User: The target is the Rieske iron-sulfur subunit of the cytochrome bc1 complex from Actinomycetota, and the binder is a 78-residue minibinder.

Target: MGKFNRRTFLAFVSALIPSALLGKAEAAASPYGSFLAKSTAIKLGQTQIYGAKDSNGRSFEVVLTRTRTGVTALEGTCTHQGCLVDLKKNSLVCPCHGSVFNPASGAVIMGPNGSSKSSIKPLTKYKVTEKSGKIYIK

Starting binder: MSRAEEQLYRFMILHVLRRYRERFGGDPREYLRSFAERVRGYPSELLYRALERLIEEGREITEEVVDRVIEEVYRELQ

The predicted pose of the binder on its target:
């Protein structure tokens, strides 16, 4: 069985489609920052997690939520010890110590190991721009 | 470090690596560096830096490699 040999050259080559468009500029030098998603990907009240890169090329996860007033963006890194949060129904939950955050505001609902919400900081907020049916992060 | 703490660090590392592969694919070294900085002073800092070094040496990071790294770092912290 010859499965998985299409990636013998190494997985880190293949994420970018189409290669011809990306031959010169990474992350498209948009005045709004890096593209994250189409506006239609996130319905009212819906939360989704995306990969993003900052201006220094640092990769991180960003949590987008569509609210009645727009799209909010949070870093998906727990403020306790840096675990990546998971999306559970109506909350962001850190699987390492059980911290719980509001998915739109980033406010702490429960601190690590059942501690008070004042024991850790809220999730970091980012600004996003929604333009021409697309969501961007700077 | 207790056995429970070792299992937690194992979970944390594999969780980060799995999510990186899902979101970005490719070389996770930049990601591991950023996490090491974020957890400076915790044992996980040493774990992320050790994994970055192993990747730099051409090693594939398997669950067995993660287990070995945790064991080695734990030994260093004693």
């Amino acid at each position: 069985m010859g499965k998985f040999n299409r990636r013998t050259f190494l997985a880190f080559v293949s994420a970018l489609i189409p290669s011809a468009l990306l031959g010169k500029a990474e992350a498209a030098a948009s005045p709004y920052g890096s593209f994250l998603a189409k506006s239609t990907a996130i319905k009212l009240g819906q939360t989704q997690i995306y990969g993003a890169k900052d201006s220094n090329g640092r990769s991180f996860e960003v949590v987008l939520t569509r609210t009645r007033t727009g799209v909010t963006a949070l870093e998906g890194t727990c403020t306790h010890q840096g675990c990546l949060v998971d999306l559970k129904k109506n909350s962001l939950v850190c699987p390492c110590h059980g911290s719980v955050f509001n998915p739109a505001s980033g406010a702490v609902i429960m601190g690590p190991n059942g501690s008070s919400k004042s024991s850790i900081k809220p999730l970091t907020k980012y600004k996003v721009t929604e333009k021409s049916g697309k969501i961007y992060i700077k | 470090m207790s056995r429970a703490e070792e299992q937690l660090y194992r979970f944390m590392i594999l969780h980060v690596l799995r999510r990186y592969r899902e979101r970005f694919g490719g070389d996770p070294r930049e990601y591991l560096r950023s996490f090491a900085e974020r957890v400076r002073g915790y044992p996980s800092e040493l774990l992320y830096r050790a994994l970055e070094r192993l990747i730099e040496e051409g090693r594939e990071i398997t669950e067995e490699v993660v287990d070995r790294v945790i064991e080695e770092v734990y030994r260093e912290l004693q």

Where does the binder sit?

Expert: Its first two helices lie against target strands carrying R58, E61, E75 and D86, and target loops spanning T77 to V85 and P95 to H97. Every structure and effect described here is computed, and none is confirmed by experiment.

User: What does R19Y, in binder helix 1, do?

Expert: It is expected to reduce affinity sharply. R19 forms salt bridges with target E61 and D86, lies against L84 and hydrogen-bonds to the V85 backbone. With tyrosine, no reliable binding arrangement emerges, probably because a neutral ring cannot pair with those two acids.

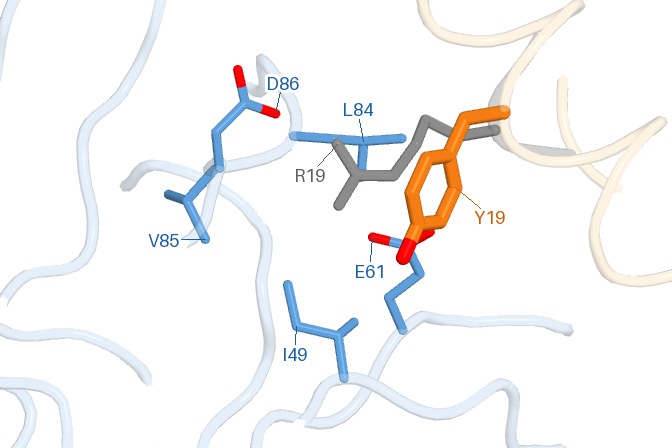
R19Y overlaid on the parent pose near target E61, L84, V85 and D86, with the old side chain gray, the new one orange and target residues blue. Each close-up shows one of several predicted models, with close polar atoms joined by dashes; only those that persist from model to model count as bonds in the text.

User: How about L8F, earlier in that helix?

Expert: Computed binding goes up. Leucine touches target C96 and H97, while phenylalanine keeps both and also reaches Q81 and C83, so the larger ring seems to bridge the two loops. Binder Y20 also gains contact with target E61 and L84, though a few contacts elsewhere disappear. This mutant becomes the parent sequence.

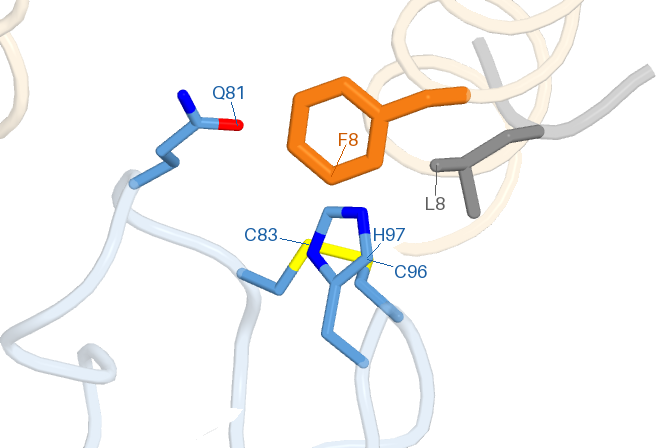
L8F beside target Q81, C83, C96 and H97.

User: And F11M, one turn along?

Expert: The change is predicted to be damaging. F11 rests on target P95 and C96, whereas methionine finds no lasting contact. A flat ring probably suits the proline surface better than a flexible chain does.

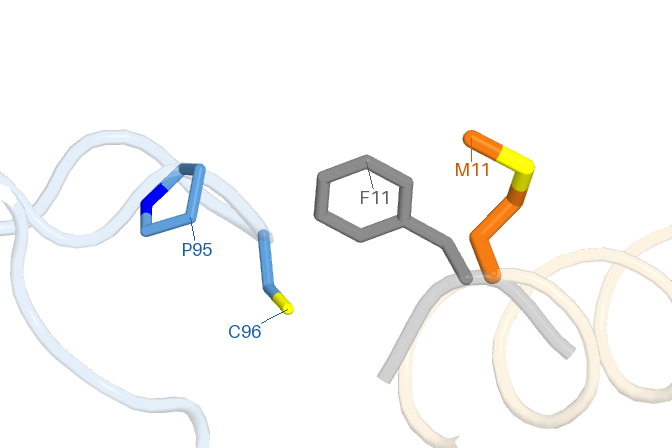
F11M beside target P95 and C96.

User: What happens with H15I in helix 1?

Expert: Computed binding drops steeply. H15 hydrogen-bonds to the backbone of target L84 and sits against L84 and P95. Isoleucine cannot make that bond and holds no steady contact. The binder shifts, with its F8 leaving target Q81 and C83 and its F11 leaving C96, suggesting that the histidine helps position the helix.

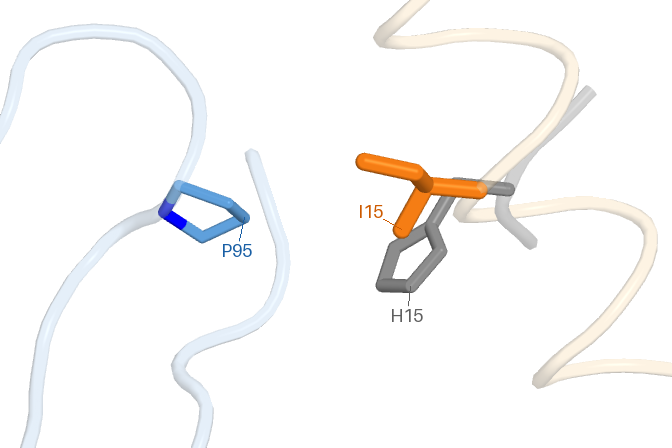
H15I near target P95, with the old binder overlaid on the new pose.

User: What about Y9K and F24I in helix 1, together with R38Q in helix 2?

Expert: This mutant is expected to reduce affinity greatly. Y9 only grazes target Q81, and lysine makes no stable contact. Position 24 trades target G51 for F60 and E61 while keeping S59. R38 gives up salt bridges to target D54 and E75, a hydrogen bond to Y126 and contact with F60, leaving glutamine brushing T77. The lost charge is a plausible cause, but this mutant cannot separate the three changes.

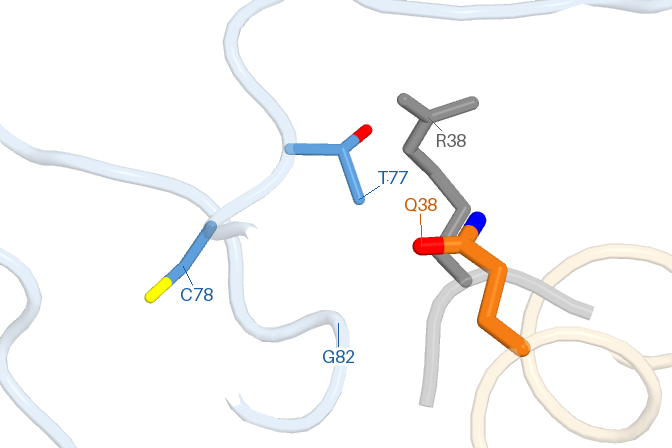
R38Q near target T77, C78 and G82, with the old binder overlaid on the new pose.

User: How does F11V fare alongside S34I and Y42H in helix 2?

Expert: The combination is predicted to be severely damaging, and no dependable pose remains. In the parent sequence, F11 covers target P95 and C96, S34 touches R58 and hydrogen-bonds to the S59 backbone, and Y42 lies along T79 to G82, bonding to the C78 backbone. Two rings are shrunk or removed and the serine hydroxyl is lost, so no single change can be blamed.

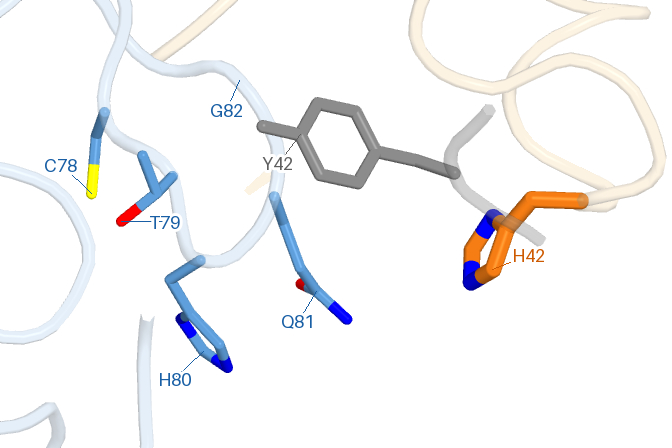
Y42H overlaid on the parent pose beside target C78, T79, H80, Q81 and G82.

User: What does R38L do?

Expert: Computed binding falls a long way. Leucine rests on target T77 but replaces none of arginine's links to D54, E75 and Y126. Binder Y42 gains a hydrogen bond to target Q81, while binder F8 loses Q81 and C83. A hydrocarbon side chain appears poorly suited to this acidic patch.

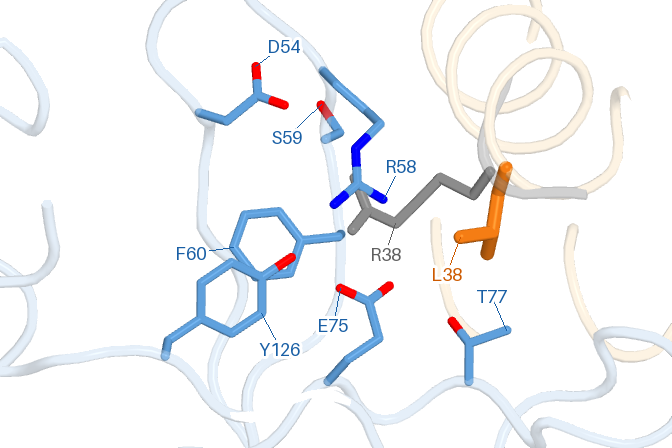
R38L among target D54, R58, S59, F60, E75, T77 and Y126.

User: And V39M, next door in helix 2?

Expert: It is expected to reduce affinity. Valine touches target G82, and methionine adds Q81. However, binder Y42 loses its hydrogen bond to the target C78 backbone, and binder Y20 leaves E61 and L84. The longer chain may unsettle the surrounding fit.

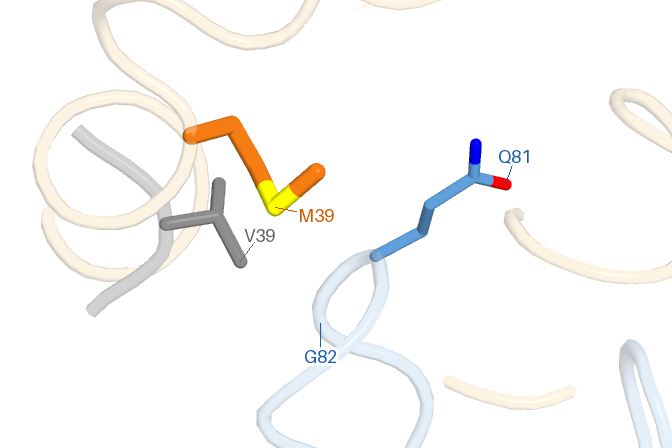
V39M beside target Q81 and G82.

User: What is the prediction for R38E?

Expert: The change is predicted to be highly damaging, with no credible pose. It puts a negative charge where arginine pairs with target D54 and E75, likely turning attraction into repulsion.

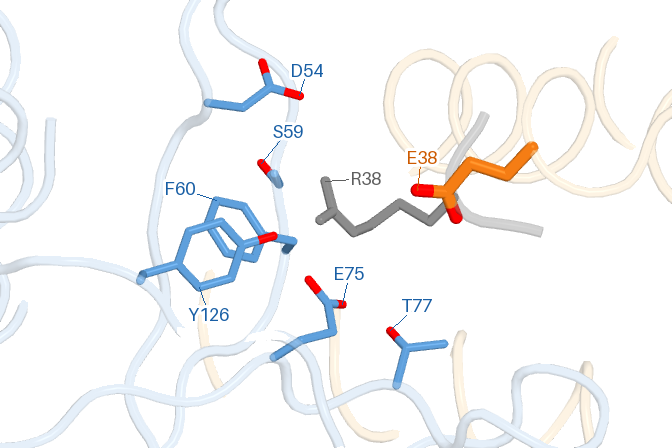
R38E overlaid on the parent pose near target D54, S59, F60, E75, T77 and Y126.

User: And R38Q by itself?

Expert: Computed binding goes down, though less than when Y9K and F24I accompany it. Glutamine only skims target T77 and G82, the salt bridges vanish, and binder S34 loses its bond to the target S59 backbone. Leucine, glutamate and glutamine all trail arginine here, which points to a need for a long, positive side chain.

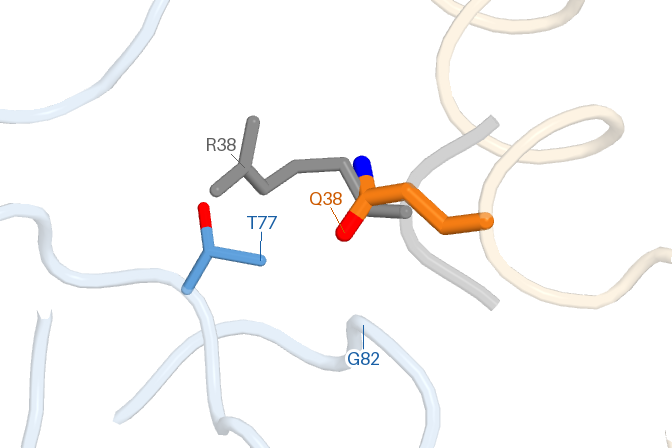
R38Q near target T77 and G82, with the old binder overlaid on the new pose.

User: How about V39H?

Expert: This change is expected to enhance affinity. Histidine touches target G82 just as valine does, and binder R38 gains contact with target R58. Those small differences do not clearly explain why histidine helps where methionine does not. The parent sequence now carries L8F and V39H.

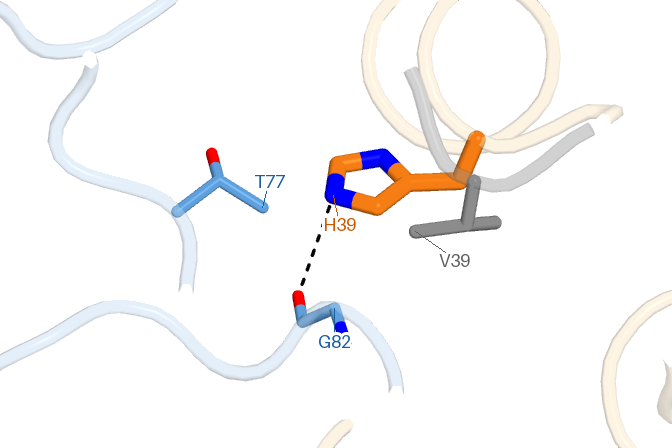
V39H beside target T77 and G82.

User: What does M12I do in helix 1?

Expert: Computed binding goes down sharply. Both side chains touch target C83, but binder F11 loses target P95, and binder H15 loses a hydrogen bond to D86. Isoleucine branches close to the backbone and may fit less well than slender methionine, disturbing its neighbours.

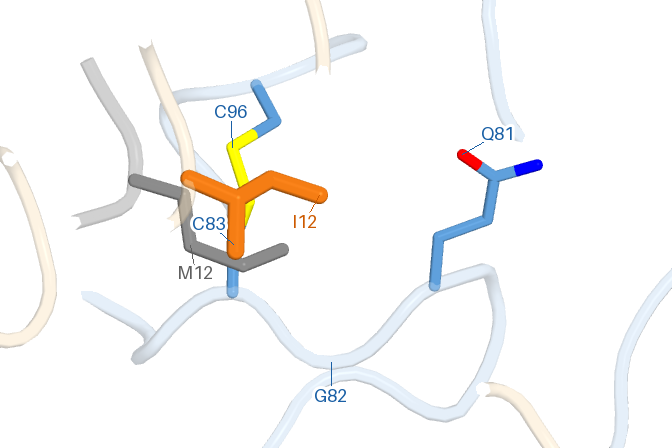
M12I near target Q81, G82, C83 and C96.

User: What about F8L with F35Y in helix 2 and P43I in the following loop?

Expert: Together they are predicted to be advantageous. Where F35 only grazes target G82, tyrosine hydrogen-bonds to its backbone and rests against L84. I43 lightly touches target Q81 and G82, where proline has no steady contact. The restored L8 keeps target C96 and H97 but gives up Q81 and C83.

Elsewhere, binder M12 regains target C96 and binder H39 trades G82 for a hydrogen bond to T77, while binder Y42 leaves H80 and Q81. The new hydrogen bonds may contribute, but no change is isolated. All three join V39H in the parent sequence.

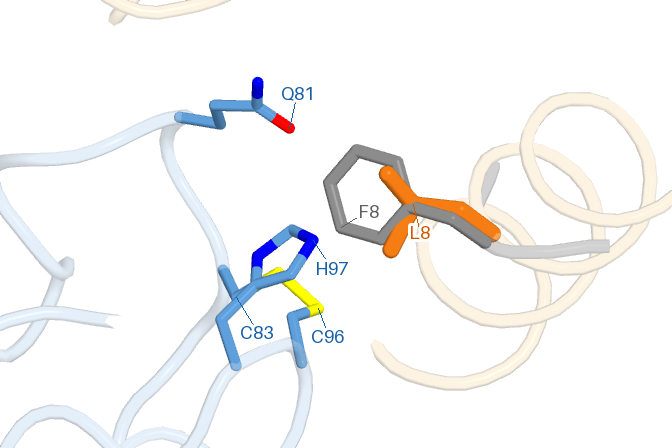
F8L beside target Q81, C83, C96 and H97.

User: And R40A in helix 2?

Expert: It is expected to reduce affinity substantially. Neither arginine nor alanine has a lasting target contact, yet the binder shifts: its R23 loses packing against target E61, and its E30 gains a salt bridge to K53. Direct contacts do not explain the result, though R40 may support the binder's own structure.

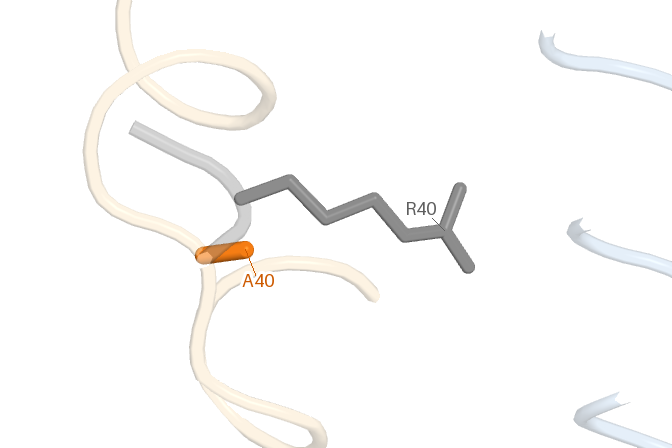
R40A with the old binder overlaid on the new pose and no target residue close enough to draw.

User: How does M12T fare?

Expert: Computed binding declines. Methionine spans target C83 and C96, while the shorter threonine reaches only C83. Like isoleucine, it branches near the backbone, so both results suggest a preference for a long, unbranched side chain.

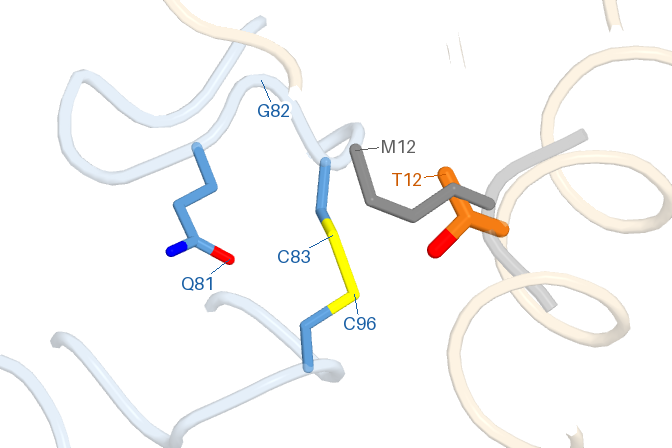
M12T near target Q81, G82, C83 and C96.

User: What about G41E in helix 2?

Expert: It is predicted to be tolerated, with computed binding essentially unchanged. Neither residue engages the target, so the added charge presumably has little to act on. The parent sequence keeps glycine.

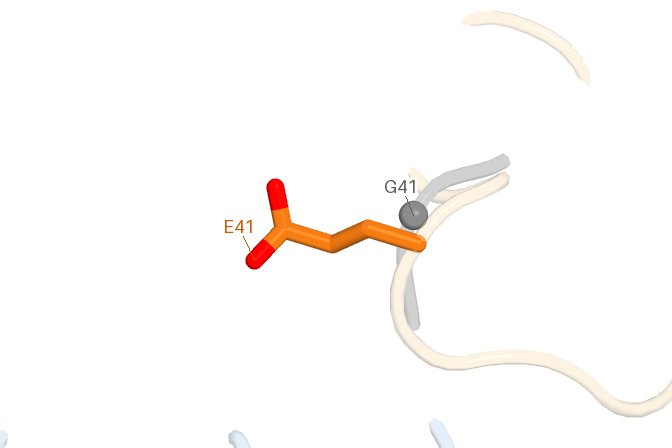
G41E, with no target residue close enough to draw.

User: And Y20K, R23H and F24V together in helix 1?

Expert: This mutant is predicted to be very damaging. Lysine loses Y20's contacts with target E61 and L84. H23 still touches target I49 and E61 and bonds to the I49 backbone, but lacks arginine's salt bridge to E61. Valine only brushes target G51 and S59, where F24 covers both plus F60. Losing aromatic packing and a charge pair could each matter, and their shares are unknown.

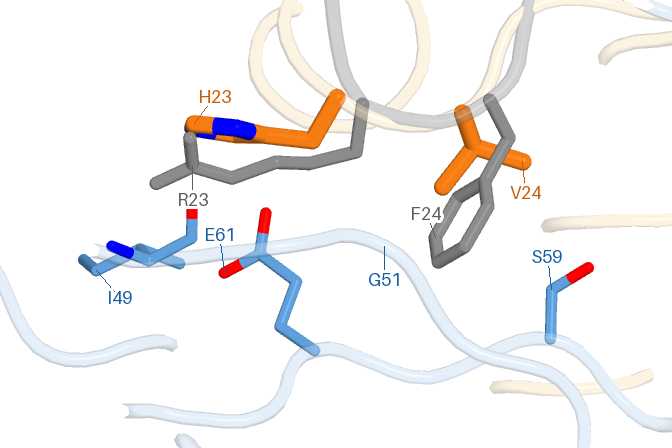
R23H and F24V near target I49, G51, S59 and E61, with the old binder overlaid on the new pose.

User: Which design comes out best overall?

Expert: The one carrying F35Y, V39H and P43I, with position 8 back at leucine. Its computed binding is far above that of the starting binder, and its interface is predicted with confidence.

Final binder: MSRAEEQLYRFMILHVLRRYRERFGGDPREYLRSYAERHRGYISELLYRALERLIEEGREITEEVVDRVIEEVYRELQ

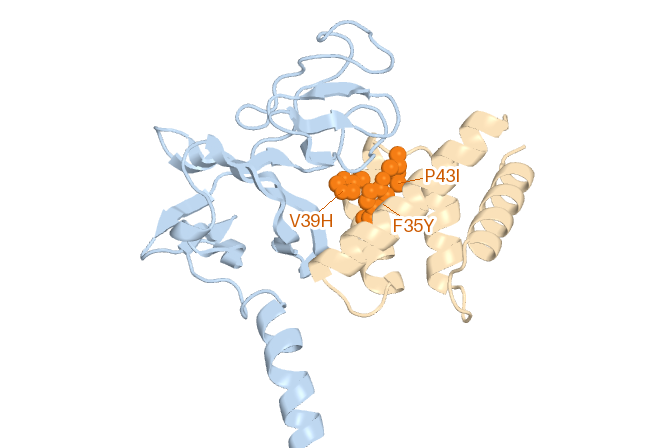
The final complex, with the target pale blue, the binder pale orange and side chains that differ from the start as orange spheres.

User: What does this target want from a binder?

Expert: The predictions favor long, positive side chains at two acidic patches: binder R19 at target E61 and D86, and binder R38 at target D54 and E75. Along the target's cysteine-bearing loops, they favor an aromatic ring at binder position 11, unbranched methionine at 12, and histidine at 15 to bond with the target L84 backbone. Position 8 accommodates leucine or phenylalanine, with phenylalanine ahead when changed alone.

In helix 2, the predictions favor H39, which in the final design bonds to target T77, while binder Y35 bonds to the G82 backbone. Support for Y35 and I43 comes only from combined changes, as does the case for keeping binder Y20, R23, F24, S34 and Y42.

They argue against removing the positive charge at binder positions 19 or 38, branching near the backbone at 12, isoleucine at 15 and methionine at 39. Even away from the target, alanine at 40 is disfavored, although 41 tolerates glutamate.